# Mutating a nanobody against an S-protein homolog

The target is an S-protein homolog from rosids: MQAPGSIGYTLVLVLAFSLFNQVLSDKVHASIMNRLGNGKNMTLHCQSKDDDLGQQNIADGSEFGWDFSVNVGGTTLFFCNMEWENVQQYHFDAYSFGRDYARCESQCLWLISTEGVYGLNGQTGFWEFMYYWSN

The starting nanobody, numbered sequentially along its chain: QVQLVESGGGLVQAGGSLRLSCAASGSISKILVMGWYRQAPGKQRELVAAILSSGRTGYADSVKGRFTISRDNAKNTVYLQMNSLKPGDTAVYYCNLKDKRRGDSEDYWGQGTQVTVSS

Computed backbone of the complex, before any changes:
């Protein structure tokens, strides 16, 4: 006796899998990783229009992460100020909707080095050098 | 270039309804957001409703429960159903579209359509 539901189950699972794979997430994890080297601690202060994440002290090799949902207007911005060795204050946008929504998708990961900023491209899986620190 | 064509505005009595439409055409890459903004004389332009590419919607507090945004993906068209209209809803309504471009996104705006709600 042939199992009457086996074809139906296969089609249902394929359709459900296809529909499930089309669901996008507007929740984002951002992370700022200290990769300055030589034991250099970094102070970090990130904020948006609605959230102030407070001043953080990030040890060399450590990181600070946070989660958020993008706003429906497509204007979400987290901007950050950083300092090490008390030389100057460095500025970096950790999330900009126009730049990042499609670029990093749900995982916006950043490496902070003395030369500049590296970002993980969620589409390619490669770390990309984004910019030098201005002098 | 992307063009936005708005329709459905007009004059309506308080308590009435209108349905705005905005059709997008041209060289669209990937629509990230479509939405409606409004601006009354002497006021800043404010977000009324938007829909992300994920399907998630959001509304200004002043319109929640009265307005509904929806999208027809096959037509690249967004709609705003406006029910229980009040004189305070009187404004020029603008369609907005954010399209993915290399390294960023690009905003496109419609010409605006007047909605006037009489008491």
């Amino acid at each position: 006796m042939q199992a009457p539901g086996s074809i139906g189950y296969t089609l249902v699972l394929v359709l459900a899998f296809s529909l499930f794979n089309q669901v996008l997430s507007d929740k984002v994890h951002a992370s700022i990783m200290n990769r300055l080297g030589n034991g250099k601690n970094m102070t970090l202060h990130c904020q948006s229009k609605d959230d102030d994440l407070g001043q953080q002290n990030i040890a060399d090799g450590s990181e600070f992460g946070w989660d958020f949902s993008v706003n429906v207007g497509g204007t979400t911005l987290f901007f950050c100020n950083m300092e090490w060795e008390n030389v100057q204050q460095y500025h970096f946008d950790a999330y900009s909707f126009g730049r990042d929504y499609a670029r990093c998708e749900s995982q916006c990961l950043w490496l902070i080095s003395t030369e500049g900023v590296y970002g993980l491209n969620g589409q390619t899986g490669f770390w990309e050098f984004m910019y030098y620190w201005s002098n | 270039q992307v063009q936005l064509v708005e329709s459905g505005g007009g004059l309506v009595q308080a308590g009435g309804s209108l349905r705005l439409s905005c059709a997008a055409s041209g060289s669209i890459s990937k629509i990230l957001v479509m939405g409606w903004y409004r601006q009354a004389p002497g006021k800043q332009r404010e977000l009324v409703a938007a829909i992300l590419s994920s399907g998630r919607t959001g509304y200004a507090d002043s319109v929640k429960g009265r307005f509904t945004i929806s999208r027809d993906n096959a037509k690249n068209t967004v709609y705003l159903q406006m029910n229980s209209l009040k004189p305070g809803d009187t404004a020029v309504y603008y369609c907005n579209l954010k399209d993915k471009r290399r390294g960023d996104s690009e905003d496109y705006w419609g010409q605006g359509t007047q909605v006037t709600v009489s008491s």

All structures and outcomes here are computed, with each effect judged by comparing predicted interfaces rather than by experiment.

## Mutant 1

Q: The starting nanobody is our reference. Its CDR3 residue K98 rests against the target's G74 and F97. What does K to S at position 98 do?

A: Predicted binding is sharply reduced, and the mutant cannot be placed reliably on the target. Serine is probably too short to replace lysine's long carbon chain against F97.

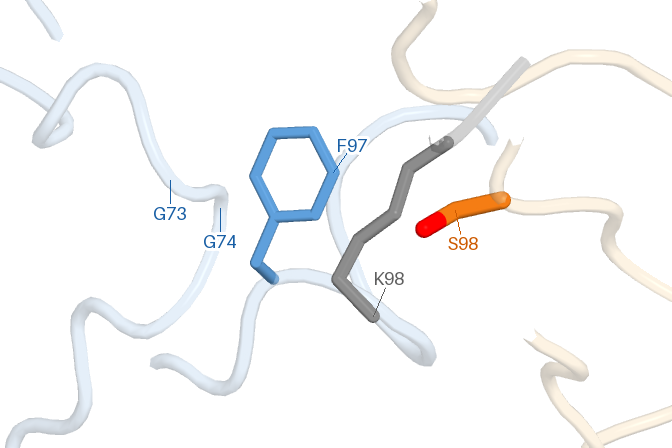
K to S at position 98 near target G73, G74 and F97, with the old side chain gray, the new one orange and target residues blue. The close-ups each come from a single predicted structure, whose polar contacts are dashed; only those that persist from model to model count as bonds in the text.

## Mutant 2

Q: In CDR2, S53 hydrogen-bonds to the target's Y101. What about S to D at position 53?

A: This is predicted to strengthen binding greatly, and it becomes the reference. D53 lies against target L24 and Y101 and hydrogen-bonds to the L24 backbone, while the nanobody's K30 gains contact with L24 and a hydrogen bond to the Q22 backbone. The carboxylate, a good acceptor for a backbone NH, plausibly anchors this target loop.

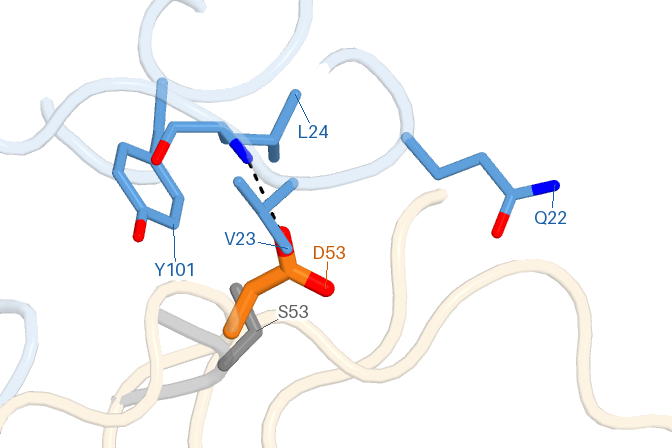
S to D at position 53, with target Q22, V23, L24 and Y101.

## Mutant 3

Q: G58, in CDR2, only grazes the target's V72. How does G to D at position 58 fare?

A: It underperforms badly in silico. D58 presses against V72, and the nanobody's D53 gains a hydrogen bond to target Y101. A side chain here may crowd the greasy valine, and a charge would be poorly accommodated.

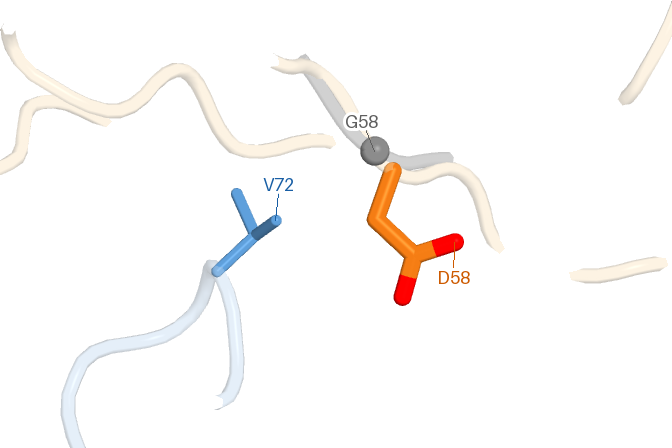
G to D at position 58, beside target V72.

## Mutant 4

Q: A50, also in CDR2, sits against the target's V72. What follows from A to G at position 50?

A: Predicted binding is improved, so this mutation joins D53 in the reference. G50 hardly meets V72, but the nanobody's L52 now reaches target V70. Removing the methyl group may let this target loop settle closer.

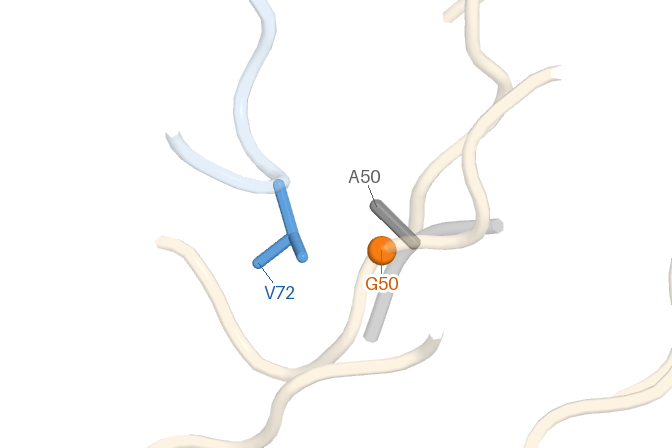
A to G at position 50, beside target V72.

## Mutant 5

Q: In the reference, CDR3's S105 nestles against the target's G98, their backbones joined by a hydrogen bond. What does S to D at position 105 bring?

A: The mutant is predicted to bind far more weakly. D105 only brushes G98, the nanobody's D104 loses its hydrogen bond to the target's R99 backbone, and L52 parts from target Y101. Aspartate may fit this close approach poorly.

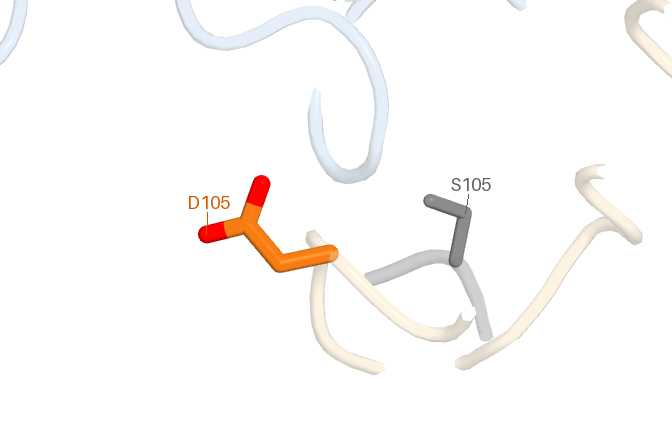
S to D at position 105, with the old binder overlaid on the new pose and no target residue close enough to draw.

## Mutant 6

Q: G50 makes only glancing contact with the target's V72. What happens with G to L at position 50?

A: Predicted binding drops steeply, and no dependable pose emerges. Since glycine also beats alanine here, space seems to be scarce.

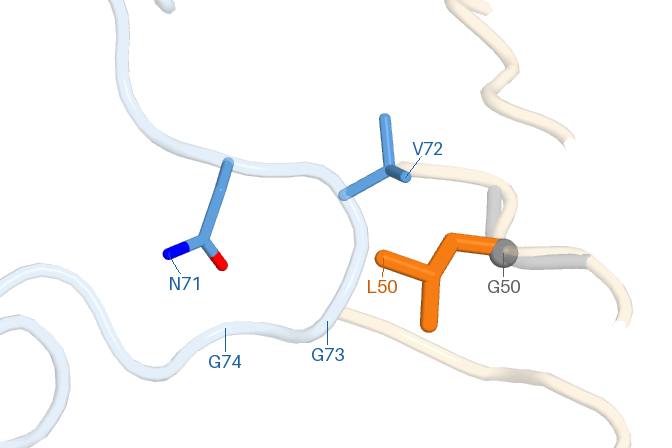
G to L at position 50, overlaid on the reference pose near target N71, V72, G73 and G74.

## Mutant 7

Q: G103, in CDR3, skims the target's R99. How about G to V at position 103?

A: This is predicted to weaken binding greatly. V103 finds no stable contact, and although the nanobody's K98 gains a hydrogen bond to the target's G73 backbone, D104 loses its bond to R99 and S105 leaves G98. The loop may need a backbone shape that glycine allows and valine resists.

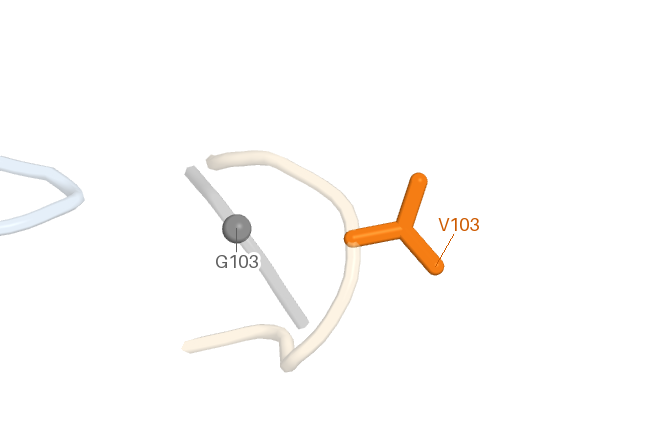
G to V at position 103, with the old binder overlaid on the new pose and no target residue within drawing range.

## Mutant 8

Q: S105 holds the target's G98 through close contact and a backbone hydrogen bond. What comes of S to G at position 105?

A: Predicted binding is much reduced. G105 has no lasting contact, and neighboring D104 lets go of target G98 and R99. Glycine could make the same backbone bond, so serine's side chain probably helps position the loop.

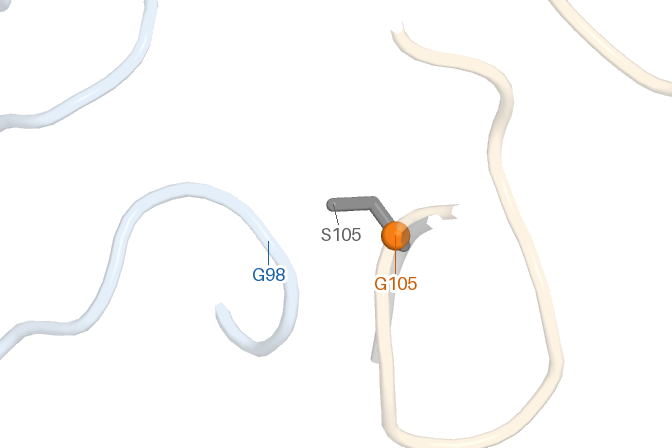
S to G at position 105, near target G98.

## Mutant 9

Q: CDR2's L52 sits among the target's V70, V72, F97 and Y101. What is the effect of L to I at position 52?

A: The mutant falls far below the reference in silico. I52 keeps V72 and Y101 and, like the nanobody's S54, rests against target D26, but it loses V70 and F97. This hydrophobic patch appears to favor leucine's particular shape.

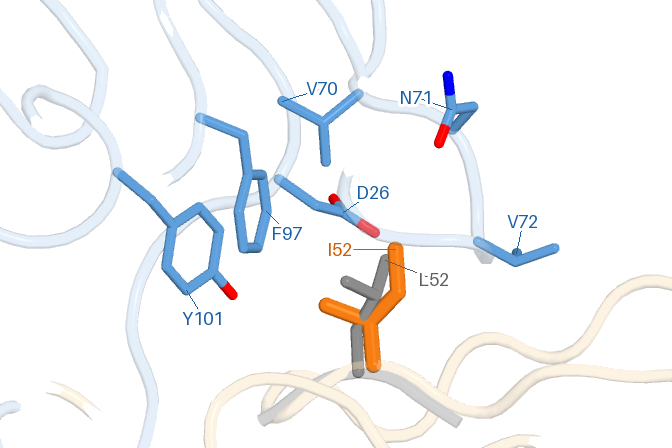
L to I at position 52, among target D26, V70, V72, F97 and Y101.

## Mutant 10

Q: G58 lies just within reach of the target's V72. What does G to L at position 58 do?

A: It is predicted to weaken binding severely, leaving no trustworthy pose. With aspartate and leucine both faring poorly, the likelier problem is bulk or the loss of glycine's flexibility, rather than charge alone.

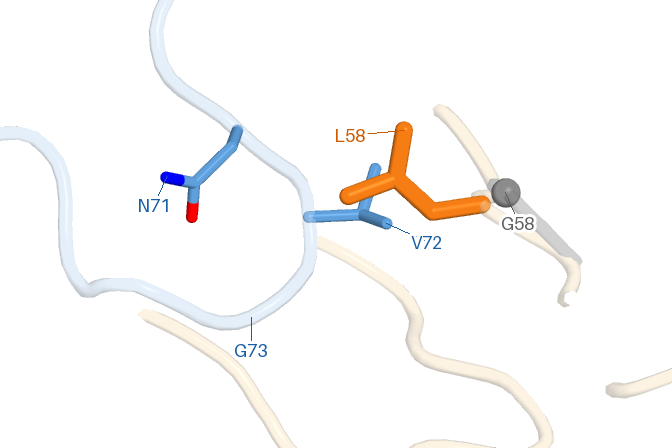
G to L at position 58, overlaid on the reference pose near target N71, V72 and G73.

## Mutant 11

Q: L52 touches the target's V70, V72, F97 and Y101. How does L to Q at position 52 compare?

A: Much weaker binding is predicted. Q52 hydrogen-bonds to the target's N71 backbone and keeps V72, but gives up V70 and both aromatic rings. The nanobody's K30 and D53 also lose target L24. New contacts, including V33 with target G73, apparently cannot replace leucine's hydrophobic fit.

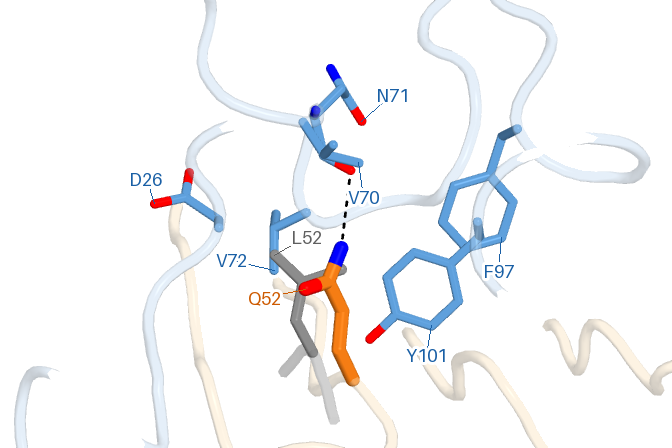
L to Q at position 52, among target V70, N71, V72, F97 and Y101.

## Mutant 12

Q: S105 pairs its backbone with that of the target's G98. What about S to T at position 105?

A: Predicted binding is reduced, though less than with aspartate or glycine. T105 touches target F97 and G98 but lacks the backbone bond, and the nanobody's D104 again loses its bond to R99. Threonine keeps the hydroxyl, yet its extra methyl may nudge the loop out of line.

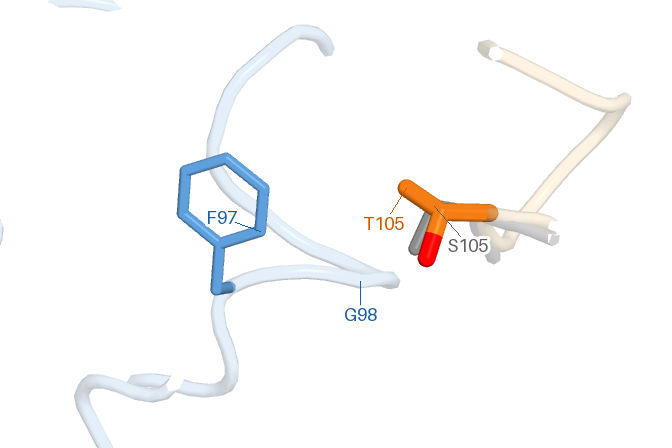
S to T at position 105, beside target F97 and G98.

## Mutant 13

Q: In CDR1, L32 leans on the target's F97 and Y101. What follows from L to I at position 32?

A: It underperforms by a wide margin in silico. I32 touches the same rings, so its own contacts do not explain the drop. The nanobody's L52 loses target Y101 and D53 no longer lies snugly against L24, hinting that the altered branching disturbs CDR2.

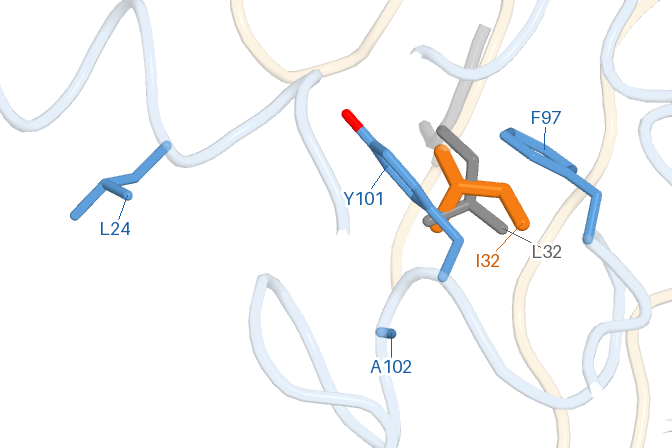
L to I at position 32, near target L24, F97, Y101 and A102.

## Mutant 14

Q: CDR3's K100 rests on the target's A102. What happens with K to P at position 100?

A: This mutant is predicted to bind much more weakly. P100 meets target F97 and Y101 instead, and the nanobody's D53 switches its hydrogen bond from L24 to Y101. D104 and S105 lose their bonds to the target backbone, suggesting that rigid proline reshapes CDR3.

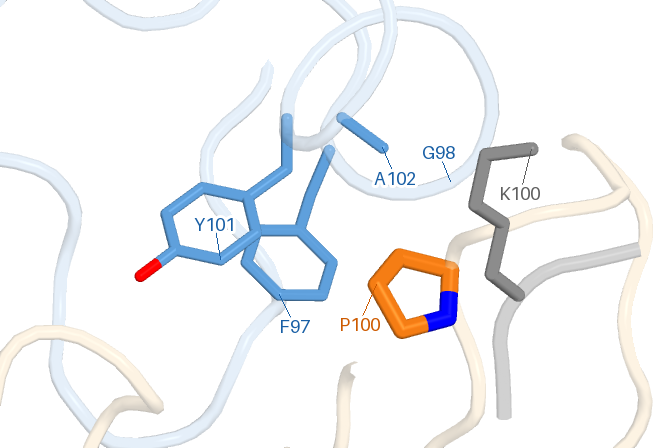
K to P at position 100, near target F97, G98, Y101 and A102.

## Mutant 15

Q: L52 bridges the target's V70 and V72 and the rings of F97 and Y101. What does L to Y at position 52 bring?

A: Predicted binding is greatly reduced, with no convincing placement on the target. Tyrosine is probably too large for a site where isoleucine and glutamine also fail to match leucine's fit.

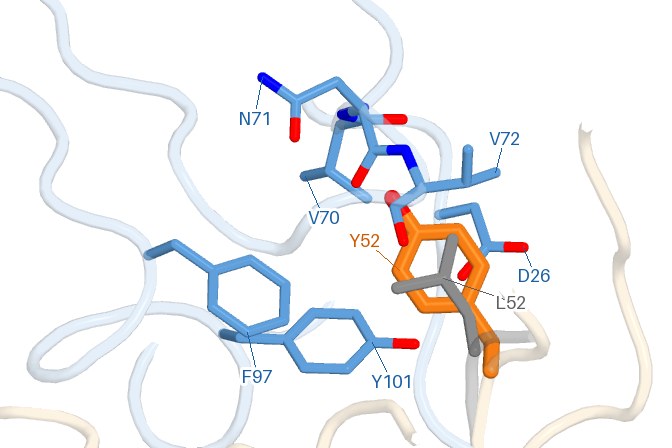
L to Y at position 52, overlaid on the reference pose among target V70, V72, F97 and Y101.

## What this target wants

The best design carries S to D at position 53 and A to G at position 50. It has a confidently modelled interface and far outperforms the start in silico.

Its sequence is: QVQLVESGGGLVQAGGSLRLSCAASGSISKILVMGWYRQAPGKQRELVAGILDSGRTGYADSVKGRFTISRDNAKNTVYLQMNSLKPGDTAVYYCNLKDKRRGDSEDYWGQGTQVTVSS

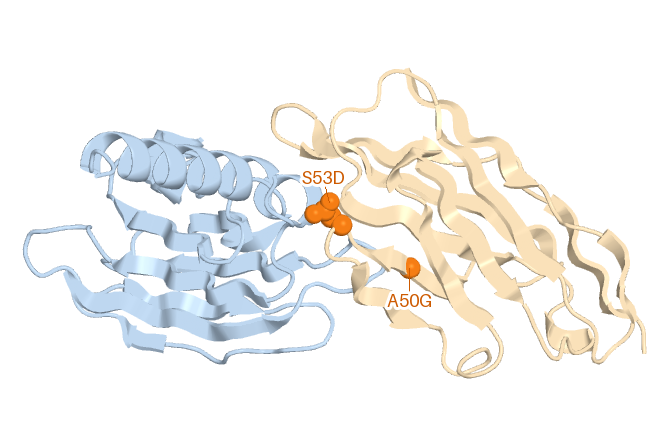
The final complex, with the target pale blue, the nanobody pale orange and the mutations at positions 50 and 53 as orange spheres.

The predictions favor leucine at nanobody positions 32 and 52 against the target's F97 and Y101, with the long side chain of K98 also on F97. Aspartate at 53 suits the target's L24 backbone. Nearby, S54 and R56 engage target D26 through a hydrogen bond and a salt bridge, though neither was varied.

Beside the target's V72, glycine is preferred at positions 50 and 58. In CDR3, keeping K100, G103 and S105 appears to preserve the hydrogen bonds to the backbone of target G98 and R99. The changes to avoid, by these predictions, are added bulk near V72, stiffening or loosening CDR3, and replacing either leucine, even with isoleucine.